The binder covers a largely hydrophobic surface of profilin from a Eurotiomycetes fungus, where the edge of a β-sheet runs beside a helix. The sheet offers backbone groups for hydrogen bonding, and the helix presents mostly nonpolar side chains.

Target sequence: MKVIVDSFKPTSRDDEVKEVQSSGFFVGGEKYVTLKSDDSRLYGKKGKEGIVIVKTKKALLIAHYPETVQPGAATNTVETLGDYLSGLGY

The binder is a nanobody, which starts as: QVQLQESGGGLVQPGGSLRLSCAASGTISDDNVMGWYRQAPGKERELVASIFTGGILVYAESVEGRFTISRDNVKNTLYLQMNSLKPEDTAMYYCRDFDTGSWGQGTQVTVSS

Co-folded model of the target and the binder:
């Protein structure tokens, strides 16, 4: 969890952003290869499973998707859920 | 129309586990988007986990790796397996059907030594 939070915070070094793109990241002790990252989204893959981490204004959401789901579809799902949370004050 | 009833809450010590159930009285299917929310005293209701079509599972960062959402379409039941529970997990837990906007009545989870 802390690794994911740190990936959105350039807290100590600019090189860490580049490192996430080249070195991957850990979620729950499992390592994922970074497919794409930016200021609010981090896409990764571990074997057949994919992951998208989306930073919203009030929450980090973690979507796990199977191999048959495109990363864009997973991101759309998480962003749709973020809209529901905004309706609840998130 | 879907009626939802949560169960499985209780008092548990830190590090313990609980399994919440949400029984649906109407038909649910793999196409239904459902999830779990929680509300601690004095706090806003927050998303815990959700299950979407296509096998997509979404978790709040605070519970990822500890909680697992699942669904049994034969029993029309949504589950939340909660492991490694912490005092900050103390809350009323609610089941929601996102398609209809229906809420259950809630089940209390208390994590305290």
């Amino acid at each position: 969890m802390k690794v994911i939070v740190d990936s959105f915070k350039p807290t100590s070094r600019d090189d860490e952003v580049k490192e996430v793109q080249s070195s991957g990241f850990f979620v729950g002790g499992e390592k994922y290869v970074t497919l794409k990252s930016d200021d609010s989204r981090l896409y990764g893959k571990k074997g057949k499973e994919g992951i998208v981490i989306v930073k919203t204004k009030k929450a980090l959401l973690i979507a796990h998707y199977p191999e048959t789901v495109q990363p864009g579809a997973a991101t759309n799902t998480v962003e749709t859920l973020g809209d529901y949370l905004s309706g609840l004050g998130y | 129309q879907v009626q939802l009833q949560e169960s499985g809450g209780g008092l548990v010590q830190p590090g313990g586990s609980l399994r919440l159930s949400c029984a649906a009285s109407g038909t649910i299917s793999d196409d239904n988007v459902m999830g779990w929310y929680r509300q601690a005293p004095g706090k806003e209701r927050e998303l815990v986990a959700s299950i979407f079509t296509g096998g997509i599972l979404v978790y709040a960062e605070s519970v990822e790796g500890r909680f697992t959402i699942s669904r049994d379409n034969v029993k029309n039941t949504l589950y939340l397996q909660m492991n490694s529970l912490k005092p900050e997990d103390t809350a009323m837990y609610y089941c929601r059907d996102f398609d209809t906007g229906s809420w259950g009545q809630g089940t209390q989870v208390t994590v305290s030594s």

Numbering is sequential along each chain, with no antibody scheme applied. The structures and outcomes described here all come from computational prediction, and none has been measured.

In the starting model, the nanobody's Leu57, Tyr59 and Glu61 pair their backbones with the target's His64, Ile62 and Leu60. Its Phe52, Ile56 and Val58, all in CDR2, lie against the target's strand, helix and connecting loop. Farther along that helix, the target's Leu81, Tyr84, Leu85 and nearby Leu88 meet the nanobody's framework residues Tyr37 and Leu47 and its CDR3 residue Phe98. Each step mutates the running best and is compared with it.

The first step, I56A, ranks worse. The binder's Ile56 rests against the target's Val69 and Thr77, between loop and helix, and with alanine there the complex has no reliable predicted arrangement. A methyl group is probably too small to fill that space, and the starting design remains the running best.

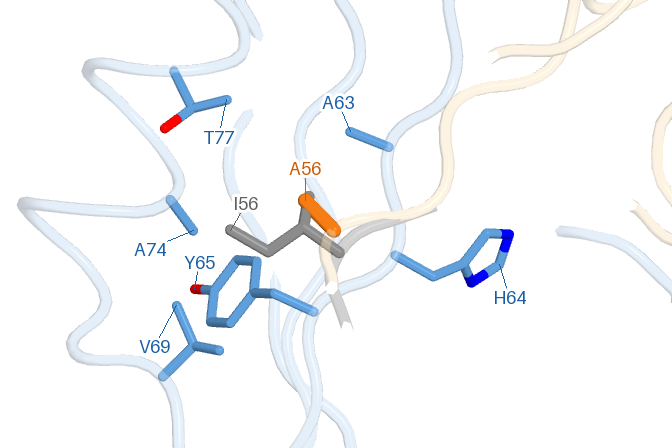
I56A near the target's Val69, Ala74 and Thr77, with the old side chain in gray, the new one in orange and target residues in blue. Only one of the repeated predictions is pictured each time, with dashes for its possible hydrogen bonds; the text follows the consensus of the predictions, so the two can differ.

I56M gives a better predicted binder and becomes the running best. Where isoleucine meets the target's Val69 and Thr77, methionine keeps Thr77 and reaches Tyr65 and Ala74. Its longer, unbranched side chain seems able to thread farther between the end of the strand and the helix.

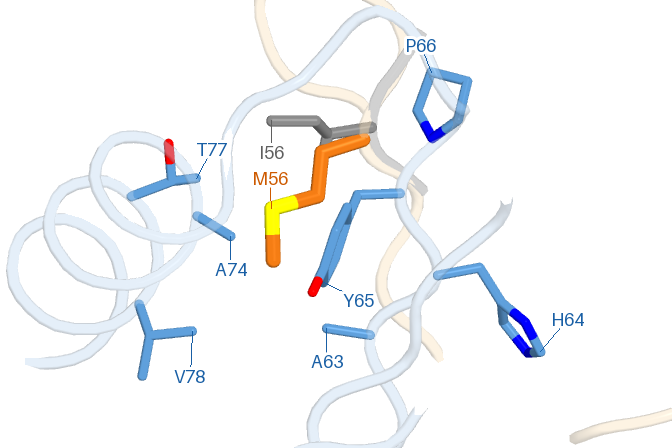
I56M among the target's Tyr65, Ala74 and Thr77.

With L57T and F98Y together, predicted affinity increases, and both are carried forward. The binder's Thr57 keeps the backbone hydrogen bond to the target's His64. In CDR3, Phe98 by now contacts only the target's Tyr84, whereas Tyr98 also reaches Leu81, and the binder's Trp103 settles against the target's Leu88. Threonine's liking for β-strands or the broader helix coverage could be responsible, but this step cannot separate them.

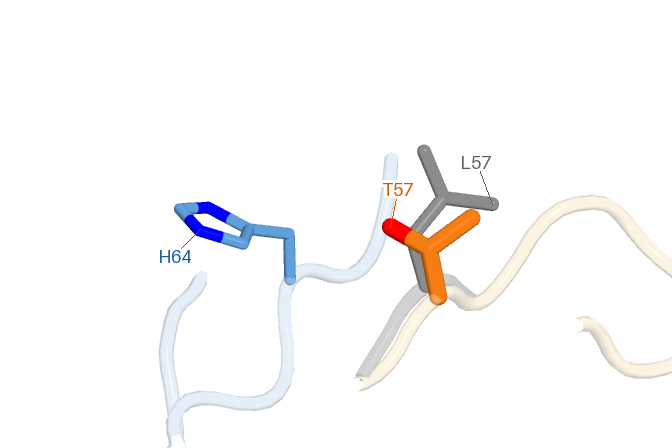
L57T beside the target's His64.

T57I ranks worse, so threonine stays. Both residues make the same backbone hydrogen bond to the target's His64, and the contacts offer no explanation for the difference.

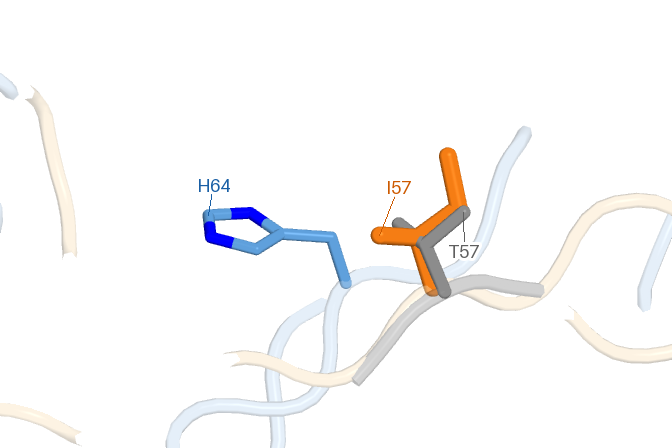
T57I next to the target's His64.

The pair F52W and G54L is expected to reduce affinity sharply and is dropped. The binder's Trp52 still meets the target's Leu81 but trades Thr77 for Thr80, while Leu54, like the glycine before it, only grazes the loop at Pro66, Thr68 and Val69. The binder's Arg96 gains a hydrogen bond to the target's Tyr84, but its Val33, Leu47 and Trp103 lose their packing against Tyr84, Leu85 and Leu88, respectively. Added bulk in CDR2 may shift the whole nanobody along the helix, though either mutation could be the cause.

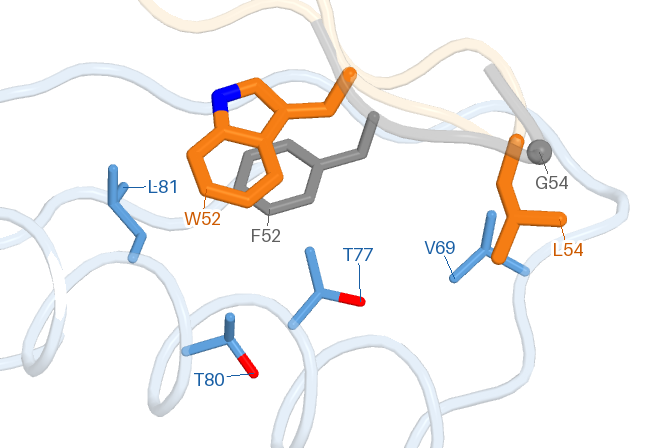
F52W and G54L with the target's Val69, Thr77, Thr80 and Leu81.

Combining V58A with Y98F makes a much poorer predicted binder, with no trustworthy placement on the target, and neither is kept. In the running best, the binder's Val58 bridges the target's Ala63 on the strand and Leu81 on the helix, while Tyr98 lies on Leu81 and Tyr84. Earlier designs dock with Phe98, so I suspect the cavity left by shortening Val58, although that mutation is not tested alone.

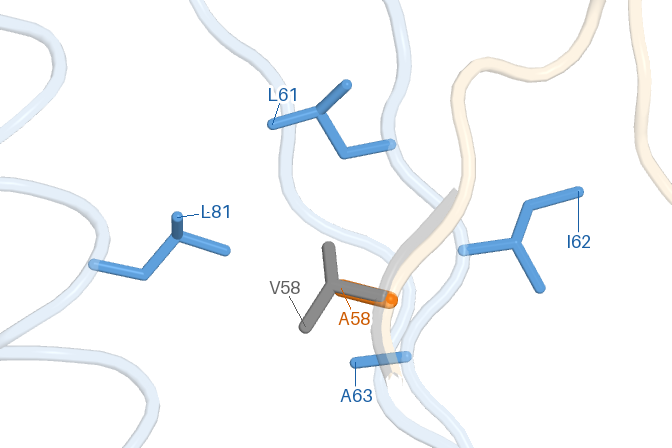
V58A near the target's Leu61, Ile62, Ala63 and Leu81.

F52Y on its own ranks far worse and is discarded. The binder's Phe52 sits on the target's Thr77 and Leu81, and adding just a hydroxyl leaves the prediction unable to settle on a binding mode. The likely reading is that this spot has no room for the extra atom, or no partner for a buried polar group.

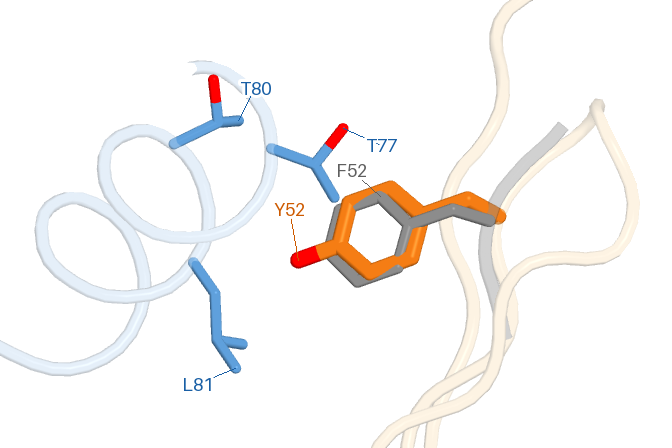
F52Y, laid onto the earlier design's pose, with the target's Thr77, Thr80 and Leu81.

Predicted affinity decreases steeply with M56W and Y59W, and the running best stands. Before the change, the binder's Met56 fits among the target's Tyr65, Ala74 and Thr77, and Tyr59 lies against His64 while pairing with the Ile62 backbone. Afterward there is no dependable model of the complex. A rigid indole may not go where methionine bends to fit, but either tryptophan could be at fault.

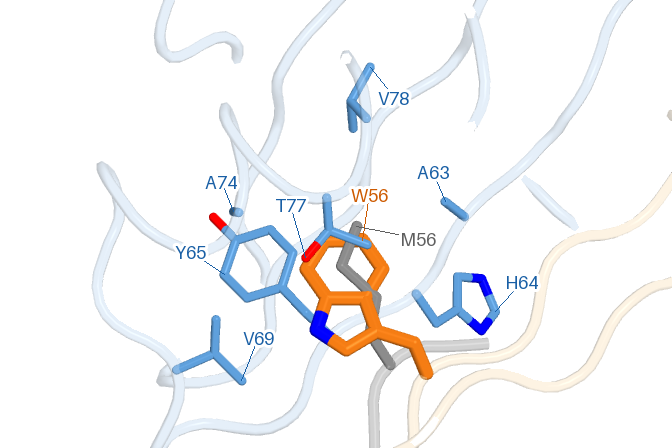
M56W among the target's Tyr65, Val69, Ala74 and Thr77.

G54N ranks better and is adopted. The binder's Gly54 hardly reaches the target's loop, whereas asparagine rests on Val69 and forms a hydrogen bond to Thr77. A short amide suits this rim, where a target hydroxyl is available, and asparagine also tolerates many of the turn conformations that glycine takes. These gains apparently outweigh the lost contact between the binder's Trp103 and the target's Leu88.

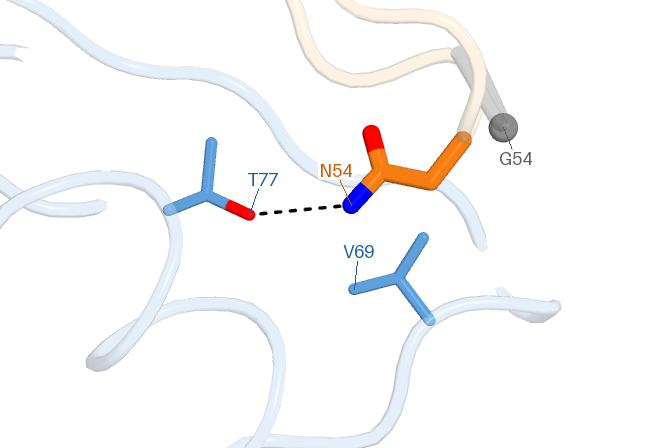
G54N with the target's Val69 and Thr77.

T57V leaves predicted affinity essentially unchanged, and Thr57 is retained. Valine has nearly the same shape, preserves the backbone hydrogen bond to the target's His64 and adds some packing against that residue. The threonine hydroxyl therefore looks dispensable.

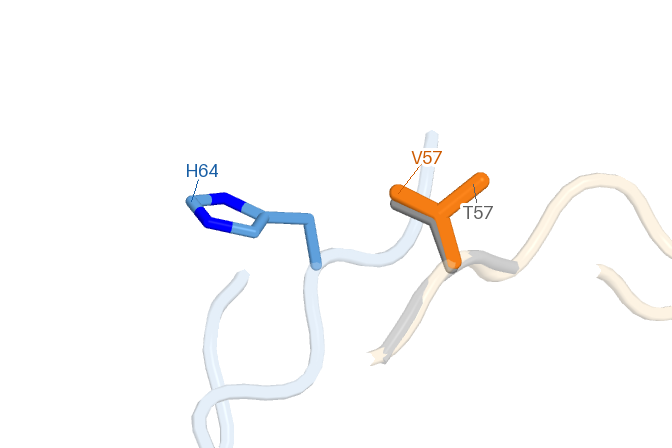
T57V alongside the target's His64.

Together, Y59E and Y98N rank far worse and are set aside. The binder's Glu59 still pairs with the backbone of the target's Ile62 but no longer lies against His64, and Asn98 keeps the target's Tyr84 while losing Leu81. Hydrogen bonds also disappear from the binder's Glu64 to the target's His64 and from its Arg96 to the Tyr84 backbone. New packing on the target's Val27, Leu61 and Leu88 does not compensate. Replacing both rings with smaller polar groups plausibly leaves too much surface uncovered, though the share of each is unknown.

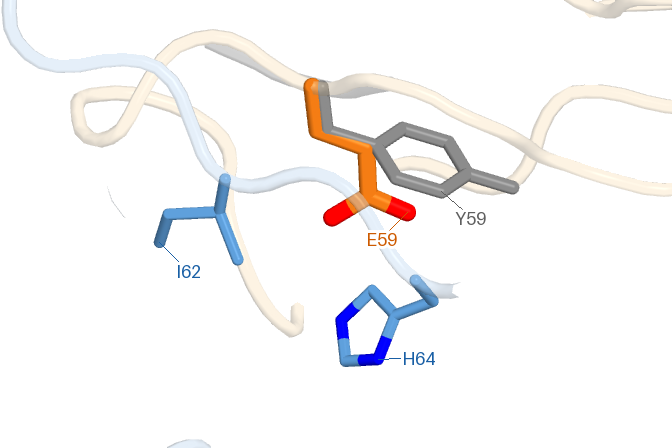
Y59E beside the target's Ile62 and His64.

S50N with G55A is a poorer predicted binder and is not kept. Before and after, the binder's position 50 only brushes the target's Leu81, and position 55 only brushes Pro66. The binder's Arg96 gives up its hydrogen bond to the backbone of the target's Tyr84 and leans on Leu88 instead. The cost may be indirect, perhaps through the shape of CDR2, since neither mutated residue gains a real contact.

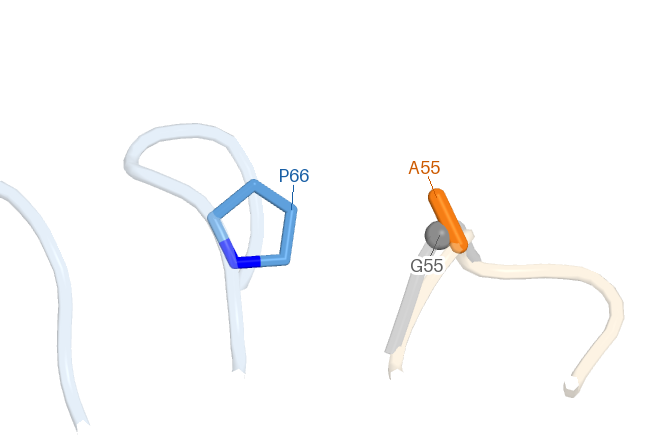
G55A near the target's Pro66.

V33P and G101N are jointly expected to enhance affinity, and both enter the running best. In CDR1, Pro33 is as marginal to the target's Tyr84 as valine is, and in CDR3, position 101 has no consistent target contact with either residue. Elsewhere, the binder's Leu47 gains packing on the target's Leu81, and its Glu64 on Val27. The mutations may adjust or stiffen the loops, but direct contacts do not account for the gain.

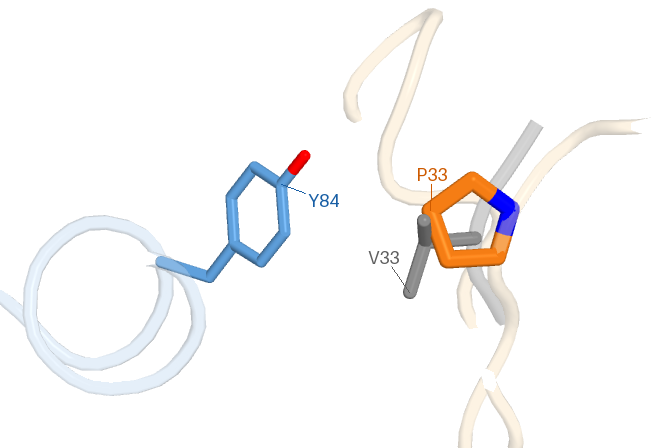
V33P near the target's Tyr84.

T57I, tried again on this newer background, ranks about the same, so threonine remains. The backbone hydrogen bond to the target's His64 is again untouched. The earlier penalty does not recur, which argues against any general dislike of isoleucine here.

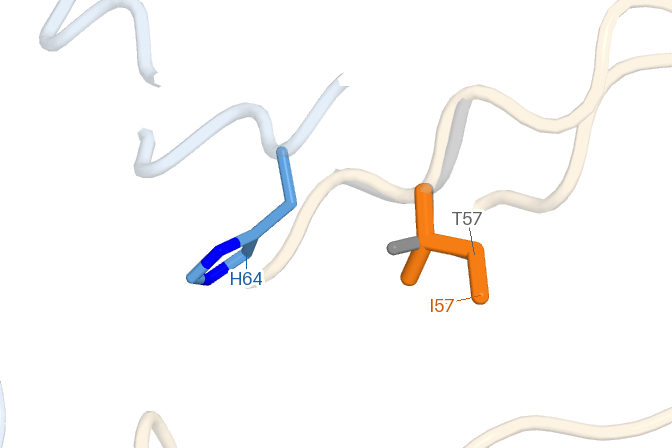
T57I and the target's His64.

With Y59I, predicted affinity holds about level, and Tyr59 stays. Isoleucine gives up the packing against the target's His64 but keeps the backbone bond to Ile62. The ring thus appears optional, at least when a hydrophobic, strand-favoring residue replaces it, and its loss alone is unlikely to explain the outcome of Y59E with Y98N.

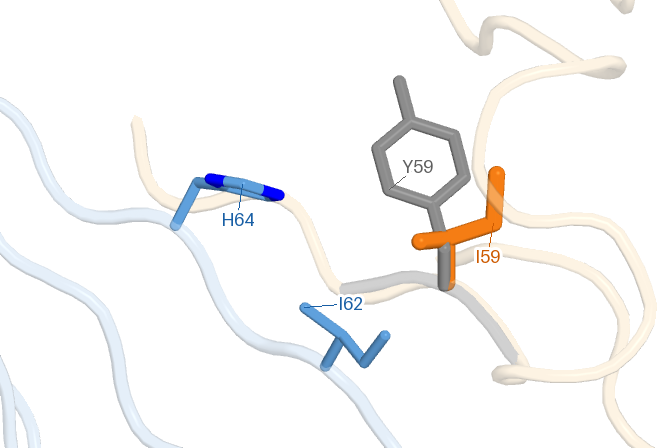
Y59I next to the target's Ile62 and His64.

N54S paired with R96P ranks far worse and is rejected. The binder's Ser54 loses asparagine's packing on the target's Val69 and its hydrogen bond to Thr77. In CDR3, Arg96 lies along the target's Tyr84 and bonds to its backbone, while proline makes no lasting contact. The binder's Tyr37, Leu47 and Met56 also come away from the target's Leu85, Leu81 and Val69, respectively. Polar anchors vanish at both ends of the helix, and proline may distort the base of CDR3, so neither mutation can be singled out.

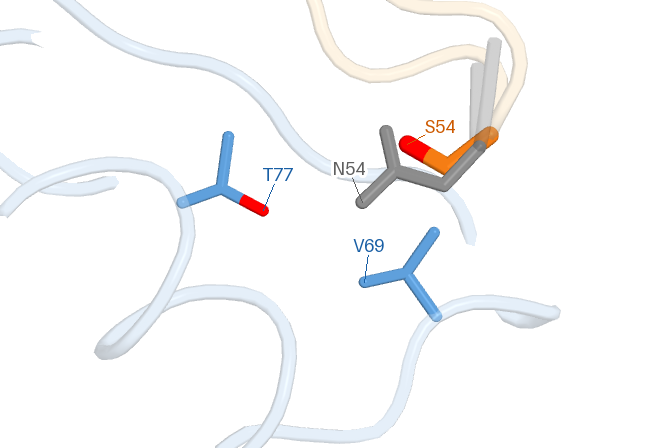
N54S with the target's Val69 and Thr77.

F52H and V58W give a much poorer predicted binder that cannot be placed with confidence, and both are dropped. The binder's Phe52 and Val58 flank the target's Leu81, also touching Thr77 and Ala63, respectively. Histidine brings polarity into this hydrophobic center and tryptophan brings considerable bulk, and either might disrupt it.

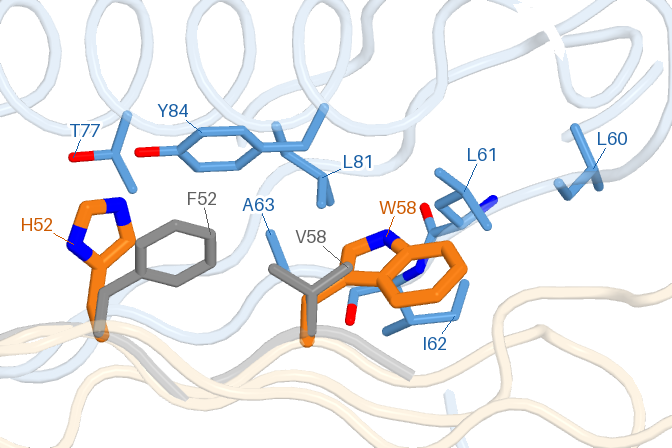
F52H and V58W, laid onto the earlier design's pose, with the target's Ala63, Thr77 and Leu81.

Predicted affinity decreases with G55L and M56F, so the running best is unchanged. The binder's Leu55 packs against the target's Pro66, which glycine only skims. Phe56 keeps methionine's contacts with the target's Tyr65, Ala74 and Thr77 and exchanges Val69 for Ala63. The binder's Pro33 gains the target's Tyr84, while its Glu64 loses Val27. The contacts show no obvious defect, so strain from losing the glycine or fitting a rigid ring is only a possibility.

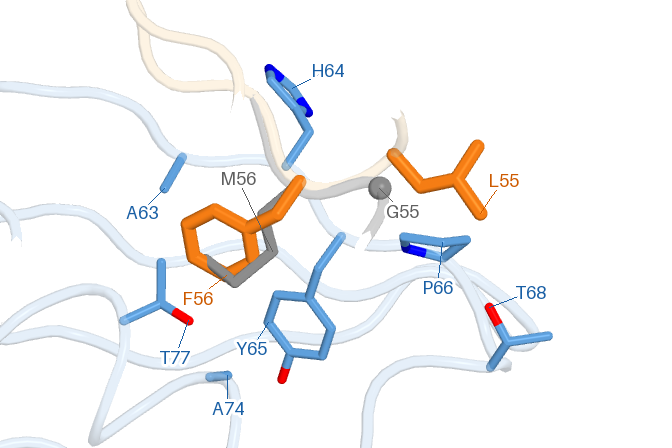
G55L and M56F with the target's Ala63, Tyr65, Pro66, Ala74 and Thr77.

The best design overall carries V33P, G54N, I56M, L57T, F98Y and G101N. It ranks far better than the start, and its interface is predicted with confidence.

Its sequence is: QVQLQESGGGLVQPGGSLRLSCAASGTISDDNPMGWYRQAPGKERELVASIFTNGMTVYAESVEGRFTISRDNVKNTLYLQMNSLKPEDTAMYYCRDYDTNSWGQGTQVTVSS

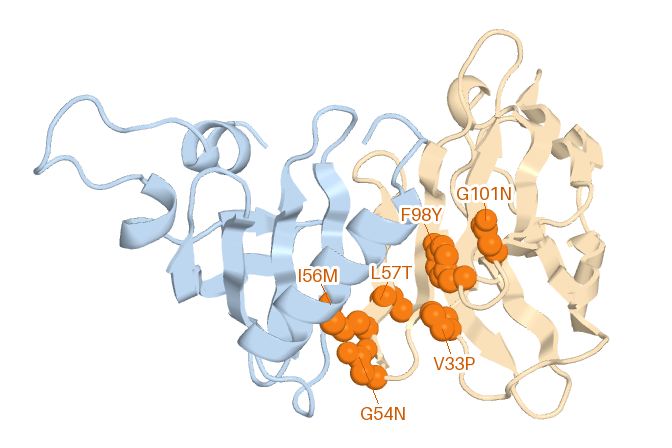
The final complex, with the target in pale blue, the binder in pale orange and the side chains that differ from the start as orange spheres.

Against this profilin, the predictions favor a binder that pairs with the sheet edge and fits closely against the neighboring helix. Binder positions 57, 59 and 61 supply the backbone bonds to the target's His64, Ile62 and Leu60, and there is latitude in the side chains: threonine, valine or, on the later background, isoleucine at 57, and tyrosine or isoleucine at 59. The center looks stricter. The favored binder residues are Phe52 over the target's Thr77 and Leu81, a compact Val58 between Ala63 and Leu81, a flexible Met56 among Tyr65, Val69, Ala74 and Thr77, and Asn54 to bond with Thr77.

Farther along, the best model has the binder's Arg96 and Tyr98 on the target's Tyr84, its Tyr37 and Leu47 covering the target's leucines, and its Glu44 in a salt bridge with the target's Lys58, although those framework positions are never varied. Pro33 and Asn101 are favored as a pair. The clearest things to avoid in the binder are tyrosine at 52 and alanine at 56. On the weaker evidence of paired mutations, the predictions also disfavor other rings at 52, aromatics at 56, resizing Val58, replacing Gly55, and stripping away the side chains that hold the target's Tyr84.